Fitting a nanobody to an acidic face of acyl carrier protein

This site on acyl carrier protein mixes two kinds of chemistry. Aspartates and glutamates, which are costly to pull out of water, surround exposed leucine, valine and methionine side chains. A binder has to cover the greasy parts while leaving the acids solvated or giving them polar partners.

The target sequence was: MSSSTEKRIKKIISEQLGIKQENIVNTDVFTKDLGADSLDTVELVMALEEEFDTEISDENAEKITTVQEAINYFNNFKN

The starting nanobody was: QVQLVESGGGLVQAGGSLRLSCTASGYDYIFNIMAWYRQAPGKERELVAAILSSGRSRYADSVKGRFTISRDNTKNTVSLQMDSLKPEDTAVYYCNARYRAPGSRDKDDFWGQGTQVTVSS

Backbone model:
Amino acid sequence: MSSSTEKRIKKIISEQLGIKQENIVNTDVFTKDLGADSLDTVELVMALEEEFDTEISDENAEKITTVQEAINYFNNFKN
Amino acid sequence: QVQLVESGGGLVQAGGSLRLSCTASGYDYIFNIMAWYRQAPGKERELVAAILSSGRSRYADSVKGRFTISRDNTKNTVSLQMDSLKPEDTAVYYCNARYRAPGSRDKDDFWGQGTQVTVSS
Repeated sequence: MSSSTEKRIKKIISEQLGIKQENIVNTDVFTKDLGADSLDTVELVMALEEEFDTEISDENAEKITTVQEAINYFNNFKN
Repeated sequence: QVQLVESGGGLVQAGGSLRLSCTASGYDYIFNIMAWYRQAPGKERELVAAILSSGRSRYADSVKGRFTISRDNTKNTVSLQMDSLKPEDTAVYYCNARYRAPGSRDKDDFWGQGTQVTVSS
């Protein structure tokens, strides 16, 4: 079952990486599975910060390597 | 026809400083992100620093605290202040600018020709 956080994150990933939302699997690794380069990851982190109106520390950004990890992180900022 | 022109490279003694500059021309939009990459002989090209149009920036661990990236959105100029230079910083430095049109999934990357930075011990 998809959450609104999951849908919002997948929309951003789709826009940043040019991958259709239906092709994004929650266990995908941004670099290995979705083809993100170093600049893509910088842009993605900052787009997510803007979407969820929060700042991600460098330490936490390094821990977010999969789509599911991003979903888990940003779920902590919703009810 | 977007053109990126780099300047400021050269030869410097270890512990010295250089300031790289890159100006983009041939367009009428603001780049989403501008960055500096570097590539040493026999090494893979690596991201050194990146800066968003908002002014937020991120750095490679190897340069954190020594390098400062900045940009001027009105001139679409990105600069890299490099202090406390080490021989390990010797590389060709490349300016990069990335644009994504509103409502488009496509992105355009533009690259400069590179400028050599050589740090002697």

Residues are numbered sequentially along each chain, not by an antibody scheme, and every change refers to the nanobody. All structures and binding outcomes here were computed predictions, and none was measured.

The first variant carried S57L, replacing a CDR2 serine that only grazed the target's Met46. Affinity was expected to stay about the same. The leucine found no lasting contact, so its extra surface apparently went unused, and the starting design was kept.

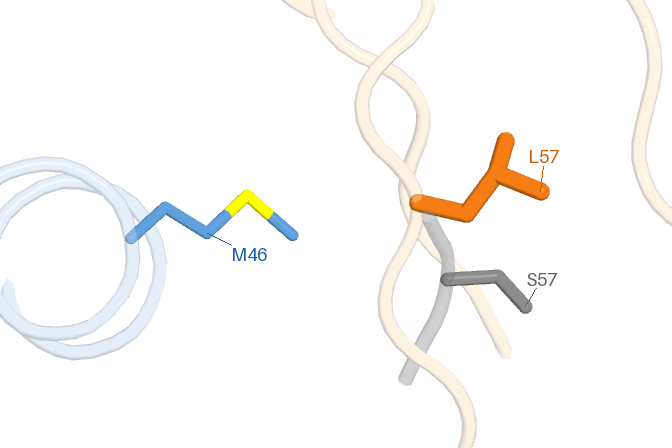
S57L beside the target's Met46, with the old side chain gray, the new one orange and target residues blue. These views use one predicted model apiece and draw its polar contacts as dashes; some don't hold up in repeat predictions, and the text doesn't count them.

The next variant combined A50L/R58L/K107N. The binder's Ala50 lay lightly against the target's Leu39 and Val42. Its Arg58 packed on the target's Met46, formed salt bridges with Glu49 and Asp58, and hydrogen-bonded to the Ile56 backbone. Its Lys107 engaged the target's Asp40 and Gln16 backbone. This set was expected to reduce affinity and was dropped. No reliable binding arrangement emerged. Losing positive charge opposite the acids was a plausible cause, though crowding by the new Leu50 could not be excluded.

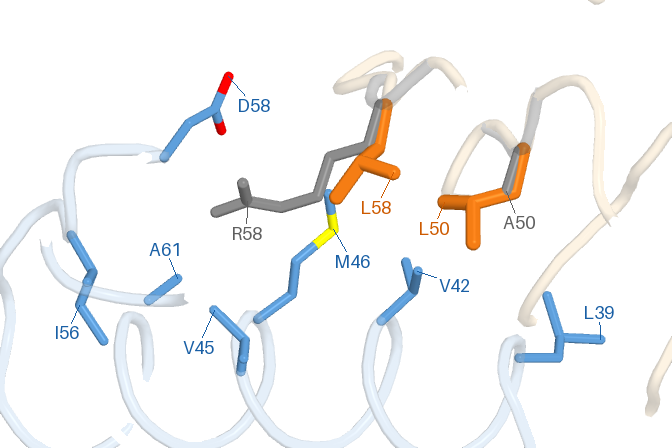
R58L and A50L overlaid on the earlier pose, near target residues including Leu39, Val42, Met46 and Asp58.

N32Y enlarged a CDR1 asparagine that just reached the target's Glu43. No real shift in affinity was expected, and the change was not kept. The tyrosine did pack on Glu43 and hydrogen-bond to it, but perhaps this only repaid the cost of displacing water from the acid.

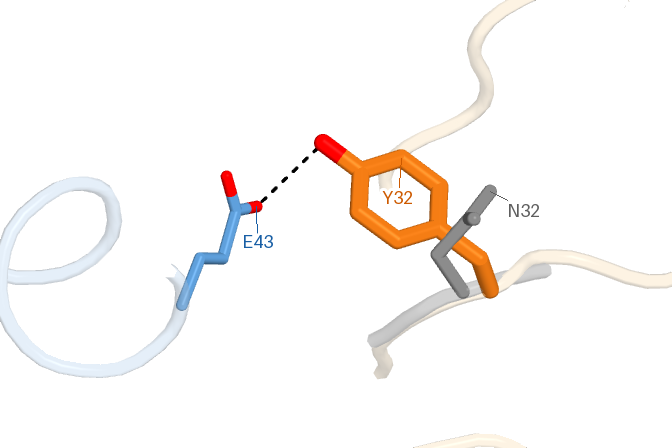
N32Y and the target's Glu43.

R56E/S57V altered neighbors in CDR2. Arg56 had packed on the target's Met46 and paired with Glu49, while Ser57 skimmed Met46. Expected affinity was essentially unchanged, so the starting design stayed. Glu56 still packed on the methionine, Val57 hardly met it, and the binder's Leu47 gained contact with the target's Leu39. The Glu49 pairing disappeared, as did the links from the binder's Arg58 to the target's Ile56 and Asp58. Positive charge at position 56 therefore seemed dispensable.

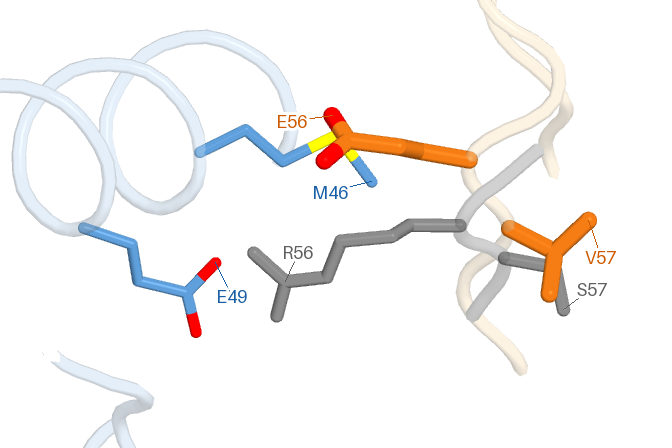
R56E/S57V with the target's Met46 and Glu49.

R58T shortened the arginine that spanned the target's Met46, Glu49, Ile56 and Asp58. This too was expected to leave affinity about level, and was set aside. Threonine gave up the polar links but packed on the target's Val42 and Met46, which may have compensated.

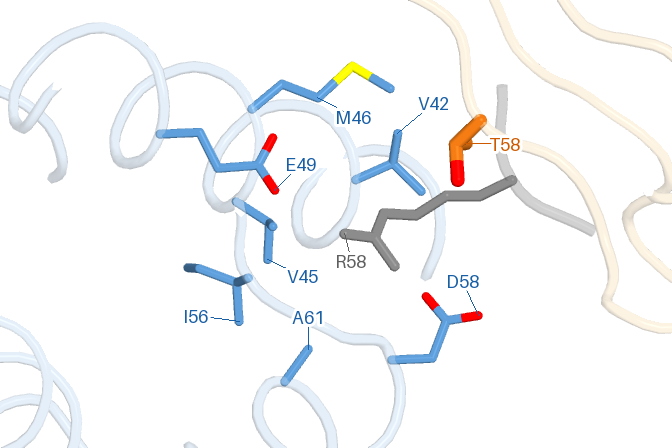
R58T among target residues including Val42, Met46, Glu49 and Asp58.

R105D reversed the charge of a CDR3 residue that hydrogen-bonded to the target's Ser14. It was expected to enhance affinity, and the variant became the best design so far. Asp105 rested on the target's Gly18. Elsewhere, the binder's Ser54 gained a hydrogen bond to the target's Glu50 and its Leu47 met Leu39, while its Arg98 lost a salt bridge to Glu43. The local contact did not explain the gain, which may have reflected a wider resettling of the interface.

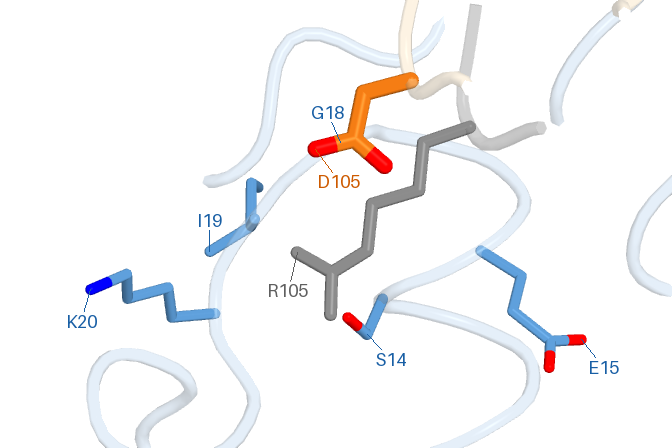
R105D near target residues including Ser14, Glu15 and Gly18.

On that background, R56Y replaced an arginine that now lay across the target's Met46, Glu49 and Glu50, with a salt bridge to Glu49. The change was expected to enhance affinity further and was carried forward. Tyrosine covered the same residues and hydrogen-bonded to Glu49. Nearby packing shifted, with the binder's Tyr37 taking over the target's Leu39 from Ile33 and Leu47, and its Ala50 meeting Met46. The ring probably suited the methionine and the glutamates' carbon stems, while its hydroxyl still offered an acid a partner.

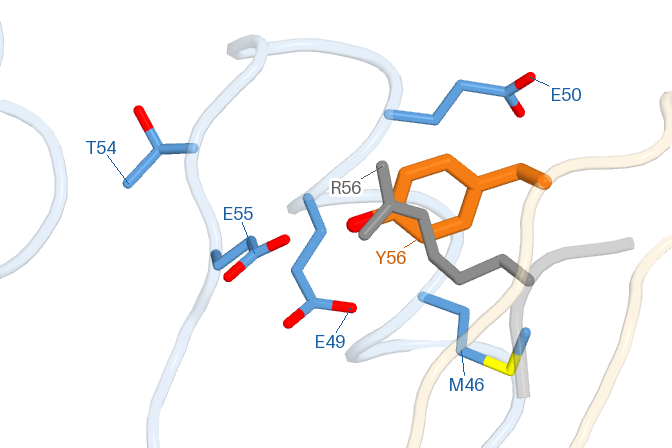
R56Y against target residues including Met46, Glu49 and Glu50.

N32Y/R58Y/R98L came next. Asn32 sat at the edge of the target's Glu43. Arg58 held its polar links while packing on the target's Val45, Met46 and Glu49, and Arg98 paired with the target's Asp37 and Asp40 beside Leu39. A large reduction in affinity was expected, and the variant was discarded. It could not be docked with confidence. Since N32Y alone had been neutral earlier, suspicion fell on the arginine replacements without singling out either.

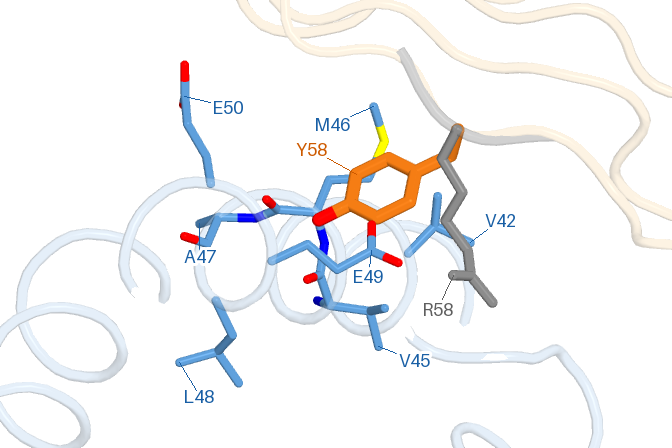
R58Y overlaid on the earlier pose, near target residues including Val45, Met46 and Glu49.

R58I changed only the arginine that reached across the target's Val45 and Met46 to Glu49, Ile56 and Asp58. It was expected to reduce affinity sharply and was not kept. Again there was no trustworthy model of the complex. Threonine had been tolerated here, so arginine was not always essential. Isoleucine may have been too bulky and nonpolar near the acids, or the design may have grown more dependent on the arginine since then.

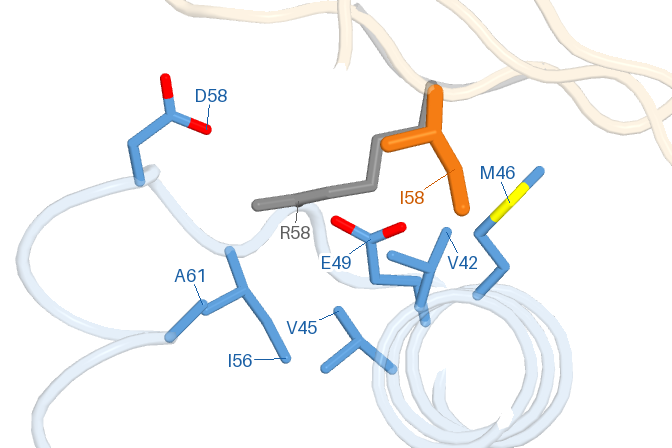
R58I overlaid on the earlier pose, amid target residues including Val45, Met46, Glu49 and Asp58.

G103Y/D105R changed CDR3 residues that had no persistent target contact in the best design so far. Together they were expected to enhance affinity, and both were adopted. Tyr103 packed on the target's Ser14 and Glu15, with a backbone-to-backbone hydrogen bond to Glu15. The restored Arg105 touched the target's Gly18 and bonded to the Leu17 backbone, and the binder's Arg100 reached the Glu15 backbone. The loop seemed better anchored on this helix end, although the credit could not be divided. Aspartate at 105 was evidently no general requirement.

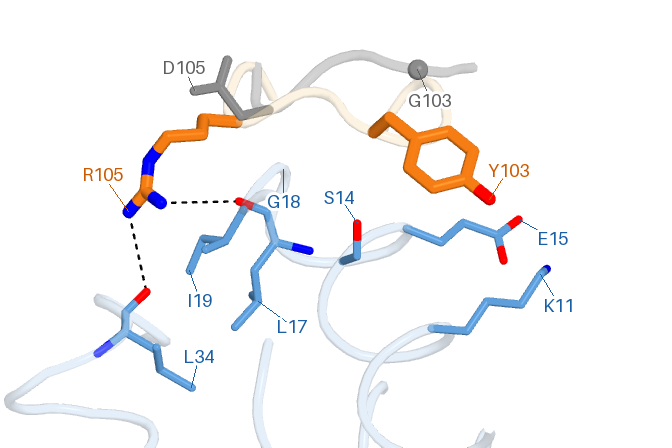
G103Y/D105R with target residues including Ser14, Glu15, Leu17 and Gly18.

P102S replaced a proline that brushed the target's Glu15. Little effect on affinity was expected, and the proline stayed. Serine was just as peripheral, while the binder's Arg105 traded its bond to the target's Leu17 for packing on Ile19. The loop apparently did not need proline's rigidity.

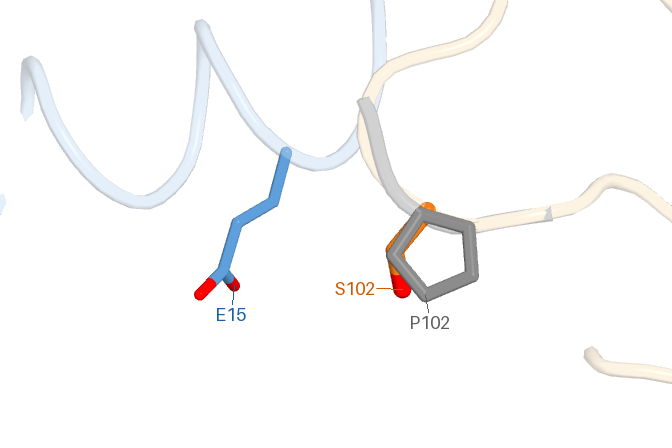
P102S next to the target's Glu15.

R98Y exchanged the arginine that paired with the target's Asp37 and Asp40 and packed on Leu39. Expected affinity barely moved, so the change was not adopted. Tyrosine kept the Leu39 packing and hydrogen-bonded to Asp40. Around it, the binder's Asp109 gained contact with the target's Leu39 as its Tyr37 and Trp111 lost theirs. A ring with a polar tip seemed a fair substitute for the charge.

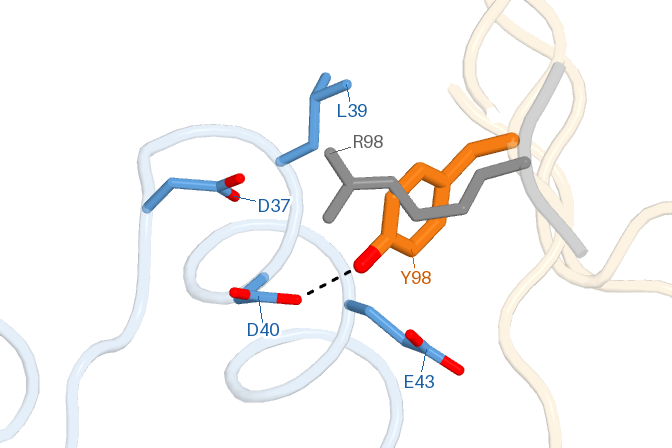
R98Y with the target's Asp37, Leu39, Asp40 and Glu43.

S54I put a branched hydrocarbon in place of the serine that hydrogen-bonded to the target's Glu50. Affinity was expected to fall steeply, and the serine was retained. Isoleucine packed on the target's Met46 but offered Glu50 no partner. More distant links also went, including the binder's Lys64 salt bridge to the target's Glu55 and its CDR3 bonds to the Glu15 and Leu17 backbone. The added bulk may have shifted the whole nanobody.

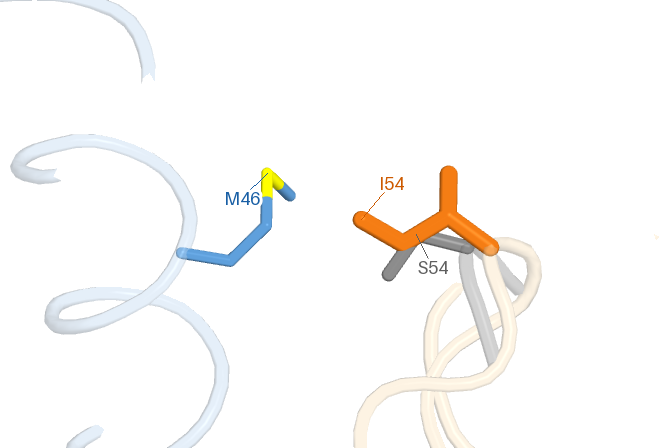
S54I and the target's Met46, with the old binder overlaid on the new pose.

In L52V/S54F/Y103V, the outgoing leucine had packed on the target's Met46, the serine had bonded to Glu50, and the tyrosine had held Ser14 and Glu15. The combination was expected to reduce affinity greatly and was rejected. Val52 still touched the methionine, but Phe54 lay against the target's Glu50 without a hydrogen bond, and Val103 made no stable contact. The binder's Arg100 also let go of the target's backbone. The result echoed S54I, though the loosened CDR3 could have mattered as much.

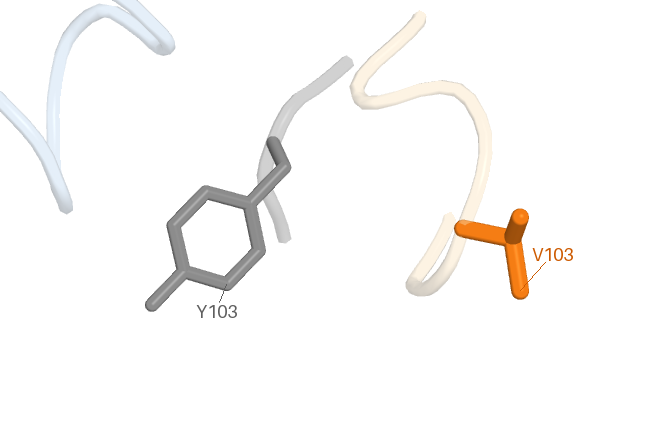
Y103V, with the old binder overlaid on the new pose and no target residue near enough to draw.

I33L/R98Y/P102S joined a new CDR1 change to two already tried. Ile33 had packed on the target's Glu43, Arg98 had engaged Asp37, Leu39 and Asp40, and Pro102 had skimmed Glu15. Enhanced affinity was expected, making this the best design so far. Leu33 spread across the target's Val42, Glu43 and Met46. Tyr98 again met the target's Leu39 and Asp40, Ser102 stayed marginal, and the binder's Tyr103 gained a hydrogen bond to the target's Lys11. Leucine's reach into the nonpolar patch was an attractive explanation, since the other changes had been neutral singly, but it was never tested alone.

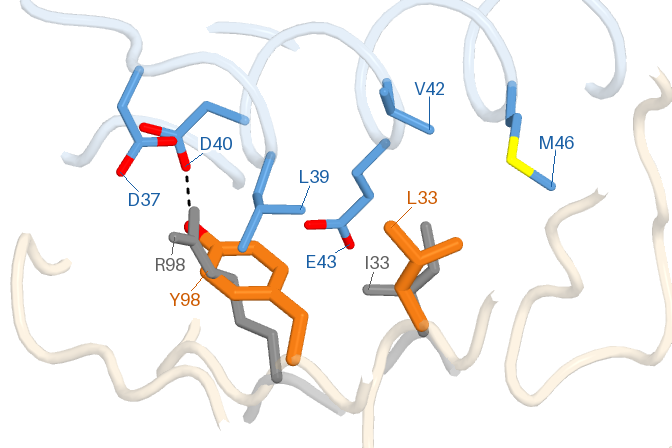
R98Y and I33L with target residues including Leu39, Asp40, Val42, Glu43 and Met46.

Y56T/R58K/R100W touched both CDR2 and CDR3. Tyr56 covered the target's Met46, Glu49 and Glu50, and Arg58 paired with its Glu49 and Asp58. Arg100 bonded to the target's Glu15 backbone, packed on Gln16 and formed a salt bridge with Glu43. The variant was expected to reduce affinity substantially and was abandoned. Thr56 contacted only the target's Glu50, and Lys58 kept most contacts but missed Asp58. Trp100 packed and hydrogen-bonded to the target's Glu43, without the charge pairing or backbone bond. These losses may have added up.

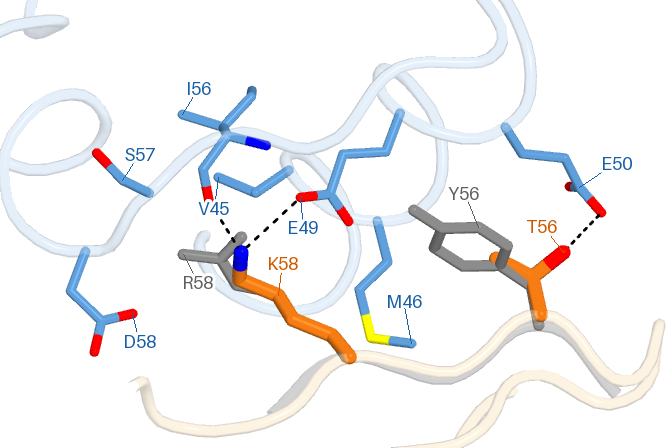
R58K and Y56T near target residues including Met46, Glu49, Glu50 and Asp58.

Y56R/Y103G/S104Y removed the tyrosine lying on the target's Met46, Glu49 and Glu50 and the one holding Lys11, Ser14 and Glu15. It also enlarged a serine that hovered near target residues Glu15 to Gly18. A marked drop in affinity was expected, and none of the changes was kept. Arg56 found the target's Asp53 but left Met46, Gly103 retained only its backbone bond, and Tyr104 scarcely reached the target. Neither the new salt bridge nor the relocated ring appeared to replace the lost packing.

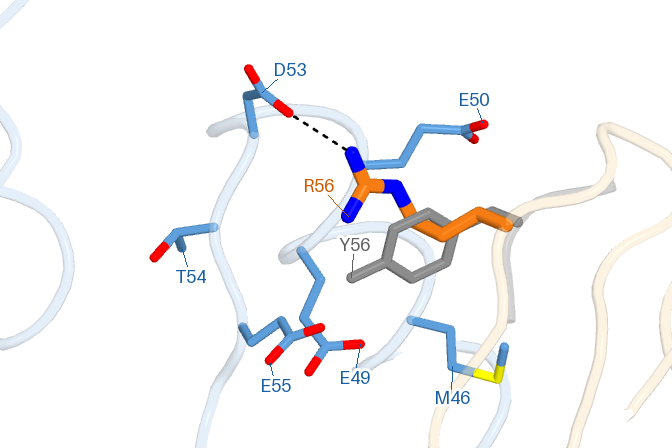
Y56R among target residues including Met46, Glu49, Glu50 and Asp53.

Y103W enlarged the ring that packed on the target's Ser14 and Glu15 and hydrogen-bonded to Lys11. Affinity was expected to be comparable, and tyrosine stayed. Tryptophan kept the packing and the Glu15 backbone bond, and lay against Lys11 instead of bonding to it. A broad aromatic face seemed to matter more than the hydroxyl.

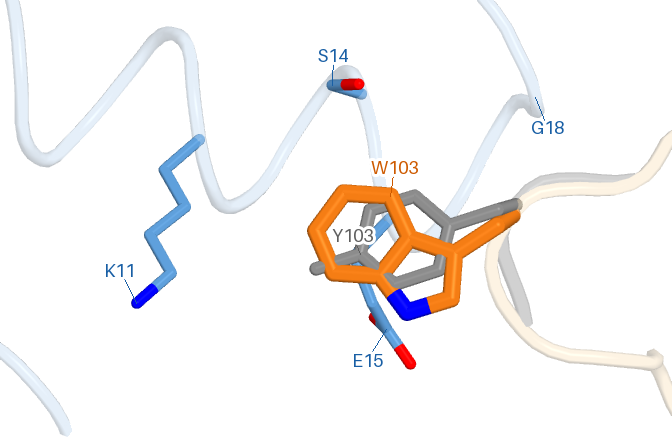
Y103W with the target's Lys11, Ser14, Glu15 and Gly18.

The best design overall carried I33L/R56Y/R98Y/P102S/G103Y, with position 105 back at its original arginine. Its interface was modelled with confidence, and it was expected to enhance affinity greatly over the start.

Its sequence was: QVQLVESGGGLVQAGGSLRLSCTASGYDYIFNLMAWYRQAPGKERELVAAILSSGYSRYADSVKGRFTISRDNTKNTVSLQMDSLKPEDTAVYYCNAYYRASYSRDKDDFWGQGTQVTVSS

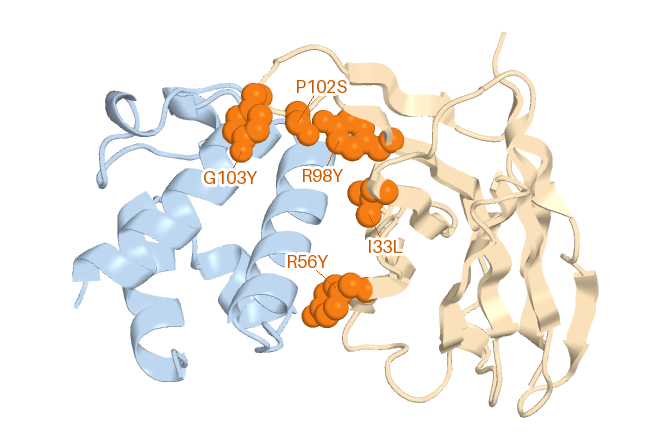
The final complex, with the target pale blue, the binder pale orange and side chains that differ from the start as orange spheres.

Taken together, the predictions favored covering the target's Leu39, Val42 and Met46 with nonpolar side chains, supplied here by the binder's Leu33, Tyr37, Leu47, Ala50 and Leu52. Where this patch met the acids, they favored residues that could both pack and hydrogen-bond. Tyrosine at binder position 56 suited the target's Met46 and Glu49, and either tyrosine or arginine at 98 suited its Leu39 and Asp40. An aromatic residue at 103 fitted the target's helix end at Ser14 and Glu15.

Around the rim, the predictions favored keeping the binder's small, polar Ser54 for the target's Glu50 and its Arg58 for Glu49 and Asp58. Its Arg100 and Lys107 supplied charge opposite the target's Glu43, Asp37 and Asp40, though neither was changed alone. Binder positions 32, 57 and 102 offered little in single changes. The main things to avoid were bulky hydrophobic residues at 54 or 58, and giving up the aromatic packing at 56 and 103.